# Swaps in a minibinder against Parachlamydia type III secretion specific chlamydia chaperone 1

The target is type III secretion specific chlamydia chaperone 1, from Parachlamydia.

Target sequence: MQLEEILREYGRRKGIGKLELDDEGICRLMINKTSTISFEKSLFDNGFFIYTSVGILPVDKEKELSLSALIGNLFGKETGQAHLGYEPNSRSLVLFTFISYEGLTYSKFNSDFEEFIYYMLYWISKFEELKSESGESTKKGLYHPIDEKNKNIFYA

Starting binder sequence: SKEKFTKILKLYQKEGHLKSPADLDKPSNQKFLFNLFVFLNGDDPSVTEEDLDKFLKEFVKAQ

Computed backbone of the complex, before any changes:
Amino acid sequence: MQLEEILREYGRRKGIGKLELDDEGICRLMINKTSTISFEKSLFDNGFFIYTSVGILPVDKEKELSLSALIGNLFGKETGQAHLGYEPNSRSLVLFTFISYEGLTYSKFNSDFEEFIYYMLYWISKFEELKSESGESTKKGLYHPIDEKNKNIFYA
Amino acid sequence: SKEKFTKILKLYQKEGHLKSPADLDKPSNQKFLFNLFVFLNGDDPSVTEEDLDKFLKEFVKAQ
């Protein structure tokens, strides 16, 4: 199945309307009213990316929290099939994974997406805790560095 | 589903995040488990922390 078919089927099954890619090949889905997940067609590989921001690193803890992310990233120890990356312009920690179209069914997609959600929520909670240990408070509402260009956000 | 959430709780426990019943009161565990509970009950957006607490008490009792 291709990404467009997967998104239509997801929207149909969840009763949240028709999910569509924008002109840049991106669809954004908000879950739990707090987290925006992006689906993006790959330009180079036969598949698509799923990605989200799991937190913004405060300047004074950038090294400490980045090291925690590297430790958790090692062999998928705390990320499963996903990976953590650092976006330096926004200081955003991004959880992302690549989904191949090869042999892709909706059932396989749904399994992979639920696993992604597990690690997304795990890292959101973990970073909130690590930030709070120094007394620094981070407001709810994750930074989504690509959302400013996209007017189409679908809510789950 | 509740079956799916129970399976995830067992995995989370096996990974060492729930070593005793007291760990369920840890704020980070409560936040994670509540957000996951809300996601898995997406057909009922009115789920509360009390609903989660009742479920967790039954989970602990079944151990």

Every structure and every change in binding described here is predicted, not measured.

## Round 1: K to I at position 26

With K to I at position 26, the binder is predicted to bind the target far less readily. Its loop residue K26 forms a salt bridge with target E129, which isoleucine cannot do. The variant has no reliable pose, so the lost charge pair is only a likely cause.

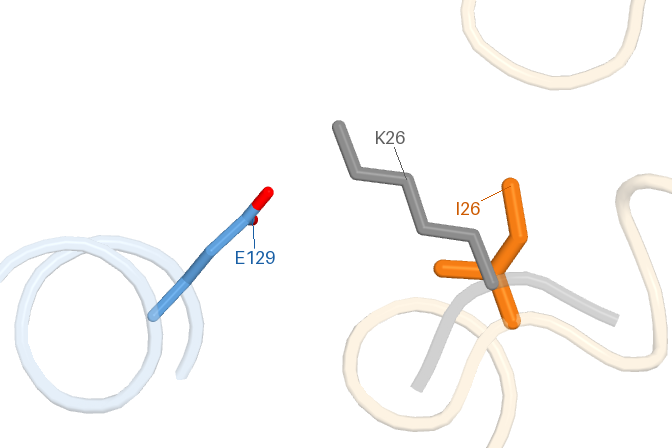
K to I at position 26 near target E129, with the old side chain gray, the new one orange and target residues blue. Dashes in these pictures mark polar contacts in a single prediction; a bond that most other predictions lack is treated as absent in the text.

## Round 2: F to D at position 39

Think of F to D at position 39 as a predicted downgrade to binding. In the binder's third helix, F39 rests against target I31 and I117. The variant cannot be placed with confidence, but a carboxylate probably suits those greasy side chains poorly.

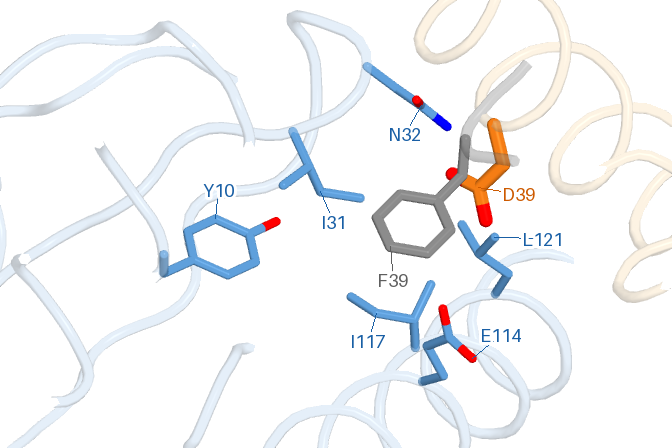
F to D at position 39, laid onto the earlier pose, with target Y10, I31, N32, E114, I117 and L121.

## Round 3: L to R at position 11

Swapping L to R at position 11 makes the binder bind better in the model, and it becomes the running best. L11, in the first helix, has no steady partner. Arginine forms a salt bridge with target E115, lies against Y118 and Y119, and hydrogen-bonds to Y119, so its reach and charge both seem useful. Binder D43 also gains contact with target N32.

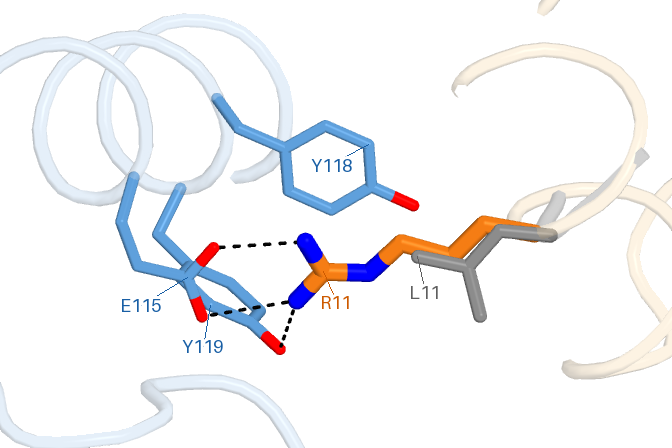
L to R at position 11, with target E115, Y118 and Y119.

## Round 4: I to V at position 8, Y to L at position 12

For predicted binding, I to V at position 8 with Y to L at position 12 is far inferior to the running best. Binder I8 and Y12, in the first helix, touch target Y118 and Y122 respectively. Smaller side chains may cover those rings poorly, but no dependable pose emerges and neither swap can be blamed alone.

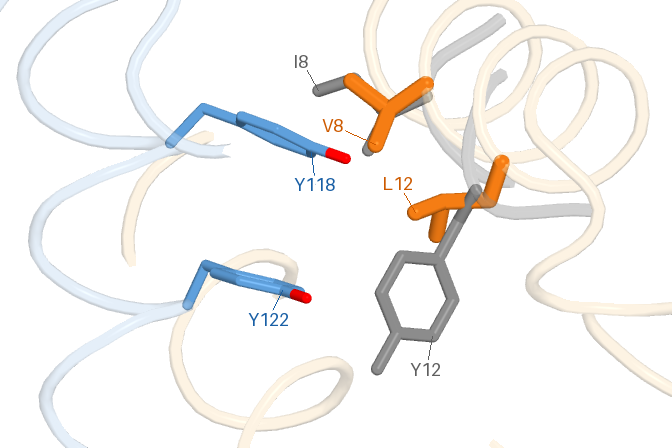
I to V at position 8 and Y to L at position 12, with target Y118 and Y122.

## Round 5: S to M at position 28

Our model suggests that S to M at position 28 enhances recognition of the target, and the swap is kept. In the third helix, S28 touches target E129 and makes a backbone hydrogen bond to S125. Methionine instead lies across target Y122, S125, K126 and E129, plausibly burying more surface. Binder E15 also gains packing against target Y118 and a hydrogen bond to Y119.

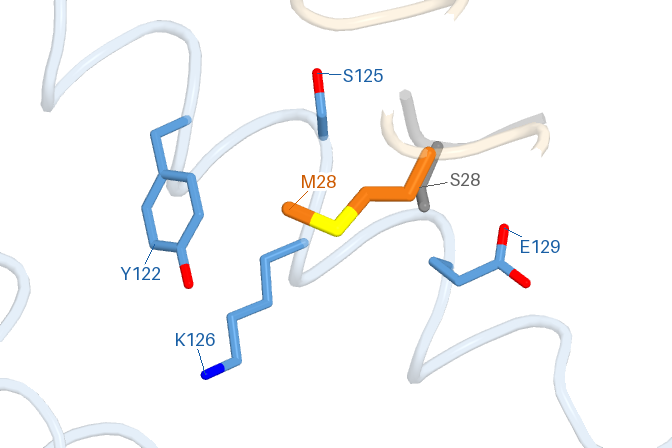
S to M at position 28, with target Y122, S125, K126 and E129.

## Round 6: R to F at position 11

What R to F at position 11 produces is much weaker predicted binding. Phenylalanine still touches target Y118 but loses the links to E115 and Y119. The pose shifts, and binder E15 lets go of both tyrosines. Packing alone apparently cannot replace arginine's polar tip.

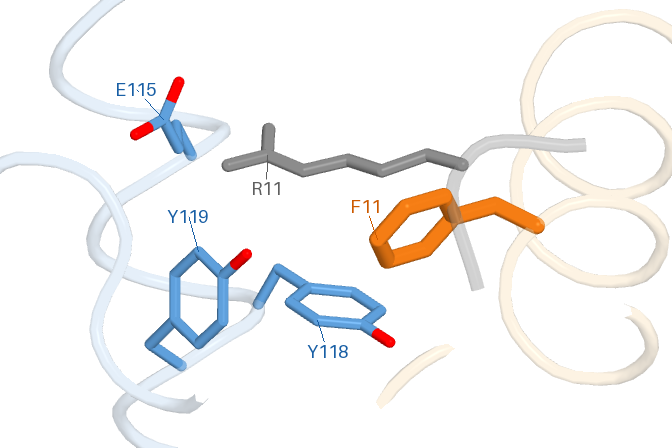
R to F at position 11, with target E115, Y118 and Y119.

## Round 7: H to L at position 17

With H to L at position 17, the binder is expected to bind far less readily. H17 leans on target Y122 from a binder loop. Leucine yields no trustworthy pose, perhaps because it lacks histidine's flat, polar ring.

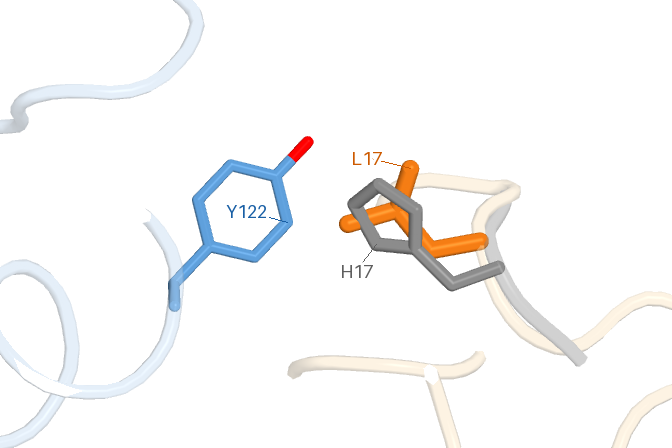
H to L at position 17, with target Y122.

## Round 8: I to F at position 8, F to H at position 39

Think of I to F at position 8 plus F to H at position 39 as a predicted upgrade; both carry forward. Binder F8 keeps the contact with target Y118 and adds E114 and E115. Binder H39 gives up target I31, keeps I117 and hydrogen-bonds to E114. Meanwhile binder R11 moves its packing from target Y119 to E115. Broader coverage or the new hydrogen bond could explain the gain, so the credit belongs to the pair.

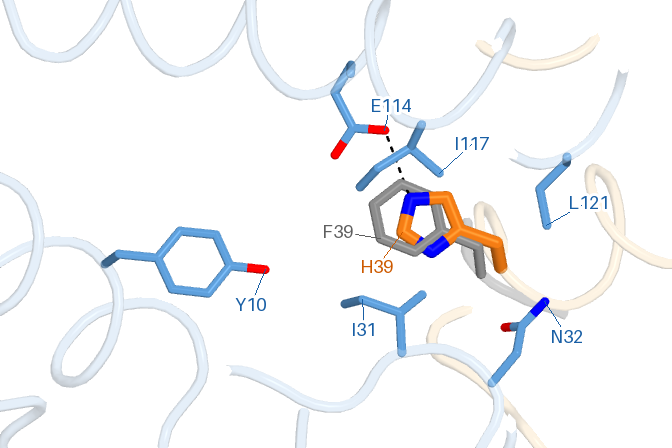
F to H at position 39, with target Y10, I31, N32, E114, I117 and L121.

## Round 9: F to W at position 32

Swapping F to W at position 32 makes modelled binding far worse. F32, in the binder's third helix, nestles among target Y118, L121 and Y122. The variant finds no convincing pose, possibly because an indole is too large there.

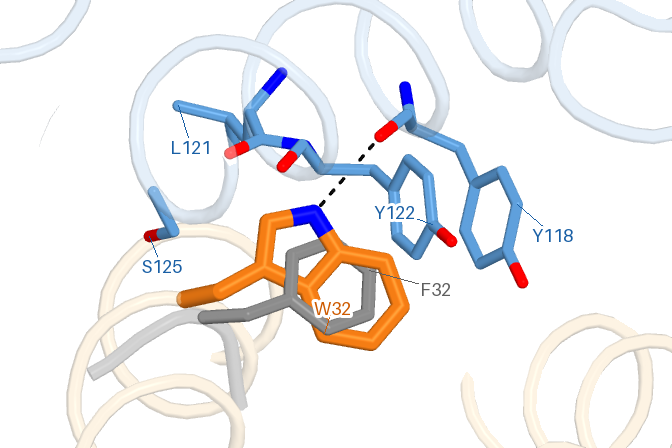
F to W at position 32, with target Y118, L121, Y122 and S125.

## Round 10: F to Y at position 32

In predicted binding, F to Y at position 32 leaves the binder far inferior to the running best. Only a hydroxyl is added, yet the placement becomes uncertain. The site formed by target Y118, L121 and Y122 may offer it neither room nor a partner.

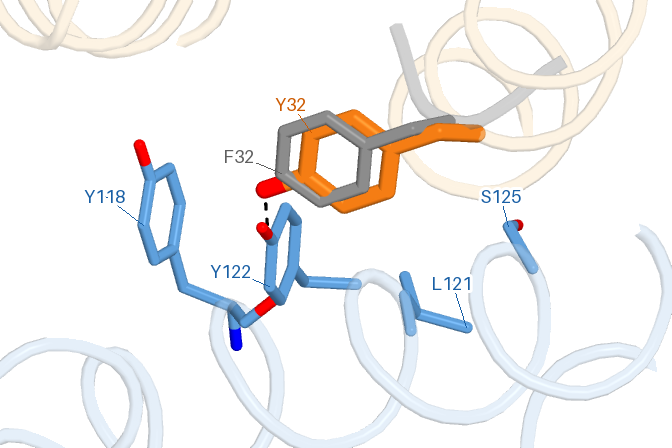
F to Y at position 32, with target Y118, L121, Y122 and S125.

## Round 11: R to G at position 11, E to K at position 15

Our model suggests that R to G at position 11 with E to K at position 15 severely hinders recognition. In the first helix, R11 pairs with target E115, while E15 hydrogen-bonds to target Y118 and Y119. Glycine removes a side chain and may loosen the helix, and lysine cannot accept those hydrogen bonds. Either could matter, and there is no reliable pose to inspect.

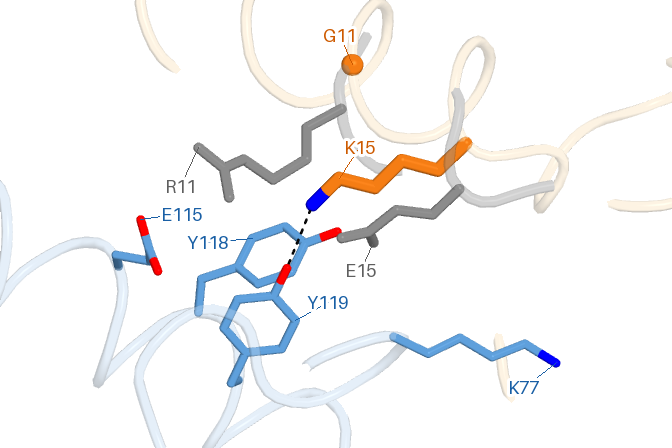
R to G at position 11 and E to K at position 15, with target K77, E115, Y118 and Y119.

## Round 12: F to S at position 8

What F to S at position 8 produces is essentially unaltered predicted binding, so the running best keeps F8. Serine retains target Y118 but loses E114 and E115. Binder R11 and H39 gain packing against target Y119 and E114 respectively, which may compensate. A large ring seems dispensable here.

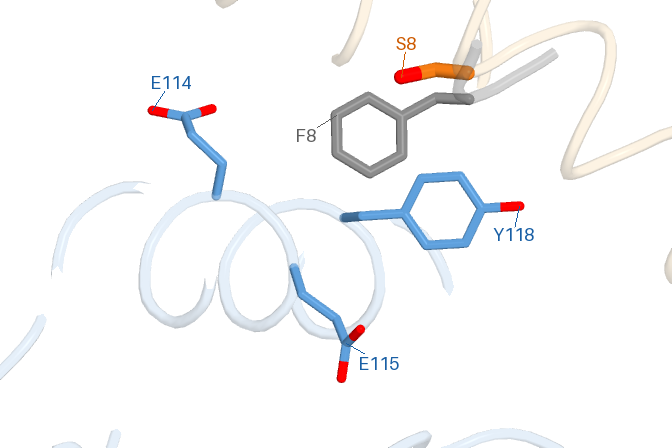
F to S at position 8, with target E114, E115 and Y118.

## Round 13: H to L at position 39

With H to L at position 39, the binder is predicted to bind much less readily. Leucine touches target I31 and I117 but loses the hydrogen bond to E114, suggesting that this bond matters. Elsewhere, binder K31 and L36 lose contact with target S125 and Y118 respectively, although binder Y12 picks up packing against Y118.

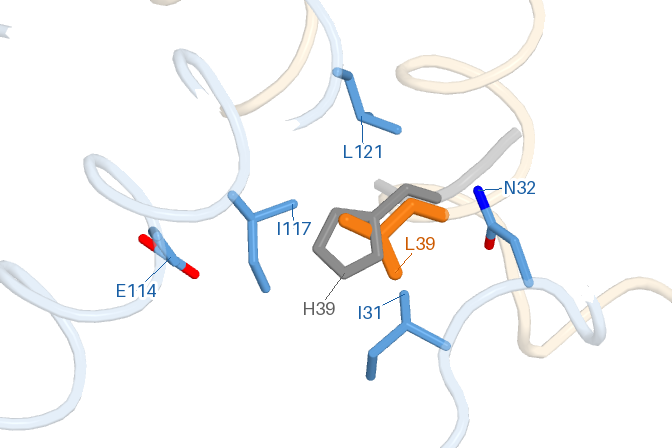
H to L at position 39, with target I31, N32, E114, I117 and L121.

## Round 14: H to K at position 17

Think of H to K at position 17 as a large downgrade to computed binding. The local contacts do not explain it: lysine still touches target Y122, hydrogen-bonds to it and adds a salt bridge to target E78. The cost may lie elsewhere, as binder F8 and R11 stop packing against target E115, and binder K31 loses its salt bridge to target E128.

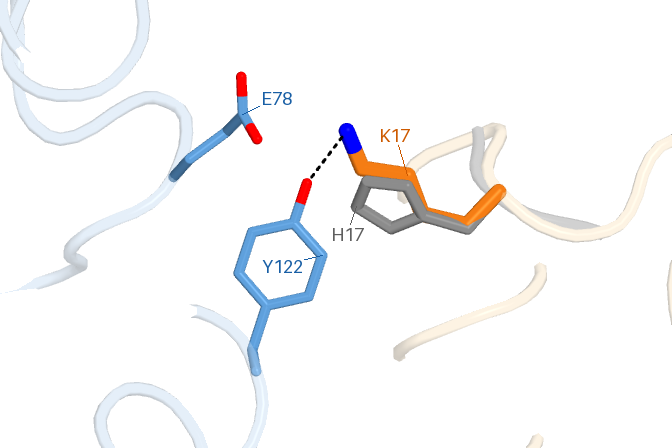
H to K at position 17, with target E78 and Y122.

## Round 15: K to S at position 31

Swapping K to S at position 31 makes the binder bind far worse in the model. From the third helix, K31 lies against target S125 and E128 and pairs with the latter's charge. The variant's pose is unresolved, but short, neutral serine presumably cannot do the same.

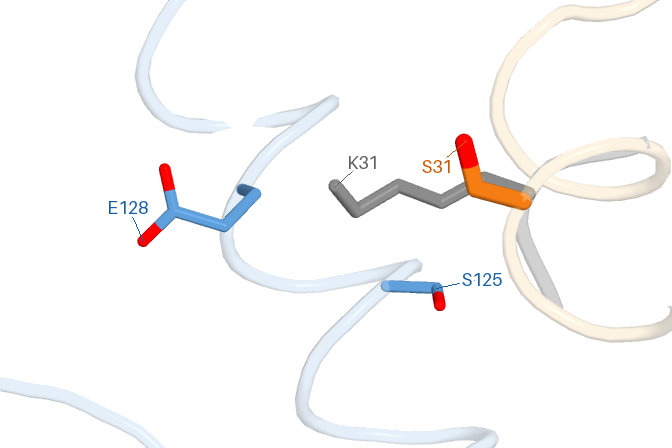
K to S at position 31, with target S125 and E128.

## Round 16: M to Q at position 28, F to N at position 32

For expected binding, M to Q at position 28 with F to N at position 32 falls far below the running best. Together, binder M28 and F32 cover the target helix from Y118 to E129. Polar amides probably replace that hydrophobic packing poorly, though no firm pose results and the two effects cannot be separated.

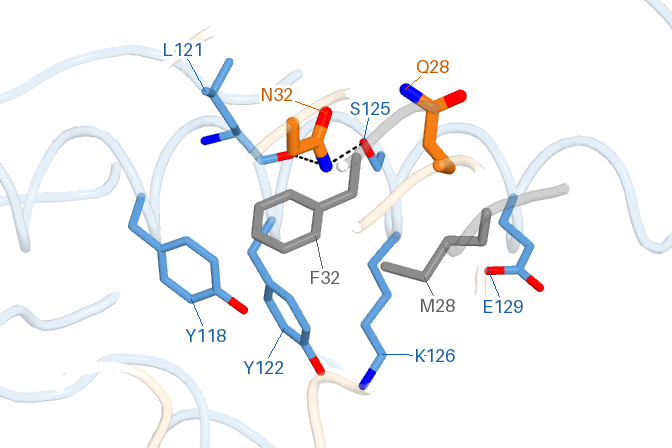
M to Q at position 28 and F to N at position 32, with target Y118, L121, Y122, S125, K126 and E129.

## Round 17: H to Y at position 17

Our model suggests that H to Y at position 17 hinders recognition. Tyrosine keeps the contact with target Y122 and adds a hydrogen bond to it, while binder D43 gains one to the backbone of target N32. Losses along the first helix may outweigh these gains: F8 leaves target E114 and E115, and R11 no longer packs against E115.

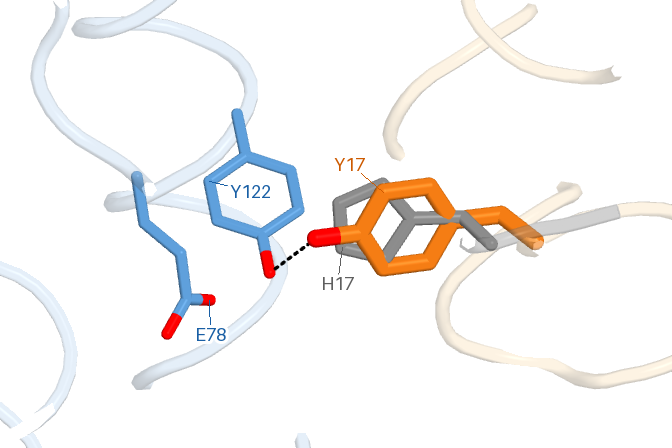
H to Y at position 17, with target E78 and Y122.

## Round 18: N to L at position 35, H to F at position 39

What N to L at position 35 with H to F at position 39 produces is far weaker predicted binding. In the third helix, N35 touches target L121 and makes a backbone hydrogen bond to target N32, while H39 bonds to target E114. Losing polar groups may be the trouble, but the pose is uncertain and neither swap is isolated.

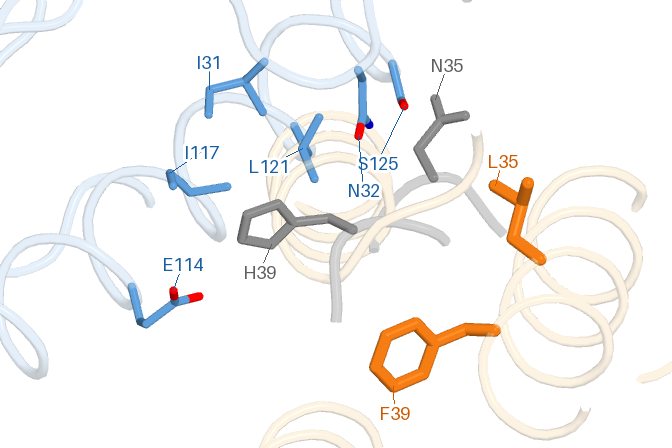
N to L at position 35 and H to F at position 39, laid onto the earlier pose, with target I31, N32, E114, I117, L121 and S125.

## The best design

The best design overall carries I to F at position 8, L to R at position 11, S to M at position 28 and F to H at position 39. It is predicted to bind far better than the start, with a confidently modelled interface.

Final sequence: SKEKFTKFLKRYQKEGHLKSPADLDKPMNQKFLFNLFVHLNGDDPSVTEEDLDKFLKEFVKAQ

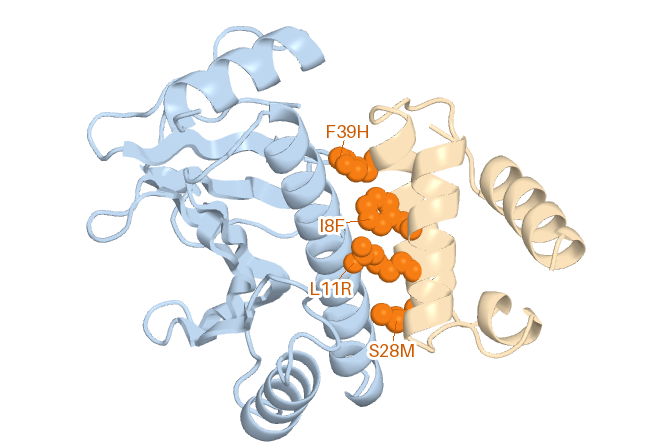
The final complex, with the target pale blue, the binder pale orange and side chains that differ from the start as orange spheres.

## What this target wants from a binder

The predictions favor hydrophobic coverage of the target helix around Y118, L121 and Y122. Binder F32 sits at the centre, supported by Y12 and L36, with M28 extending the packing toward target E129.

Around that core, they favor matched polar groups: binder R11 for target E115, binder K31 for target E128, binder H39 for target E114, and binder E15 for target Y118 and Y119. Histidine fares best of the residues tried at position 17, while position 8 accepts phenylalanine or serine.

They argue against enlarging binder F32, removing the positive charge at 11 or 31, or placing aspartate or leucine at 39. They also disfavor replacing H17, where extra local bonds come with lost contacts elsewhere.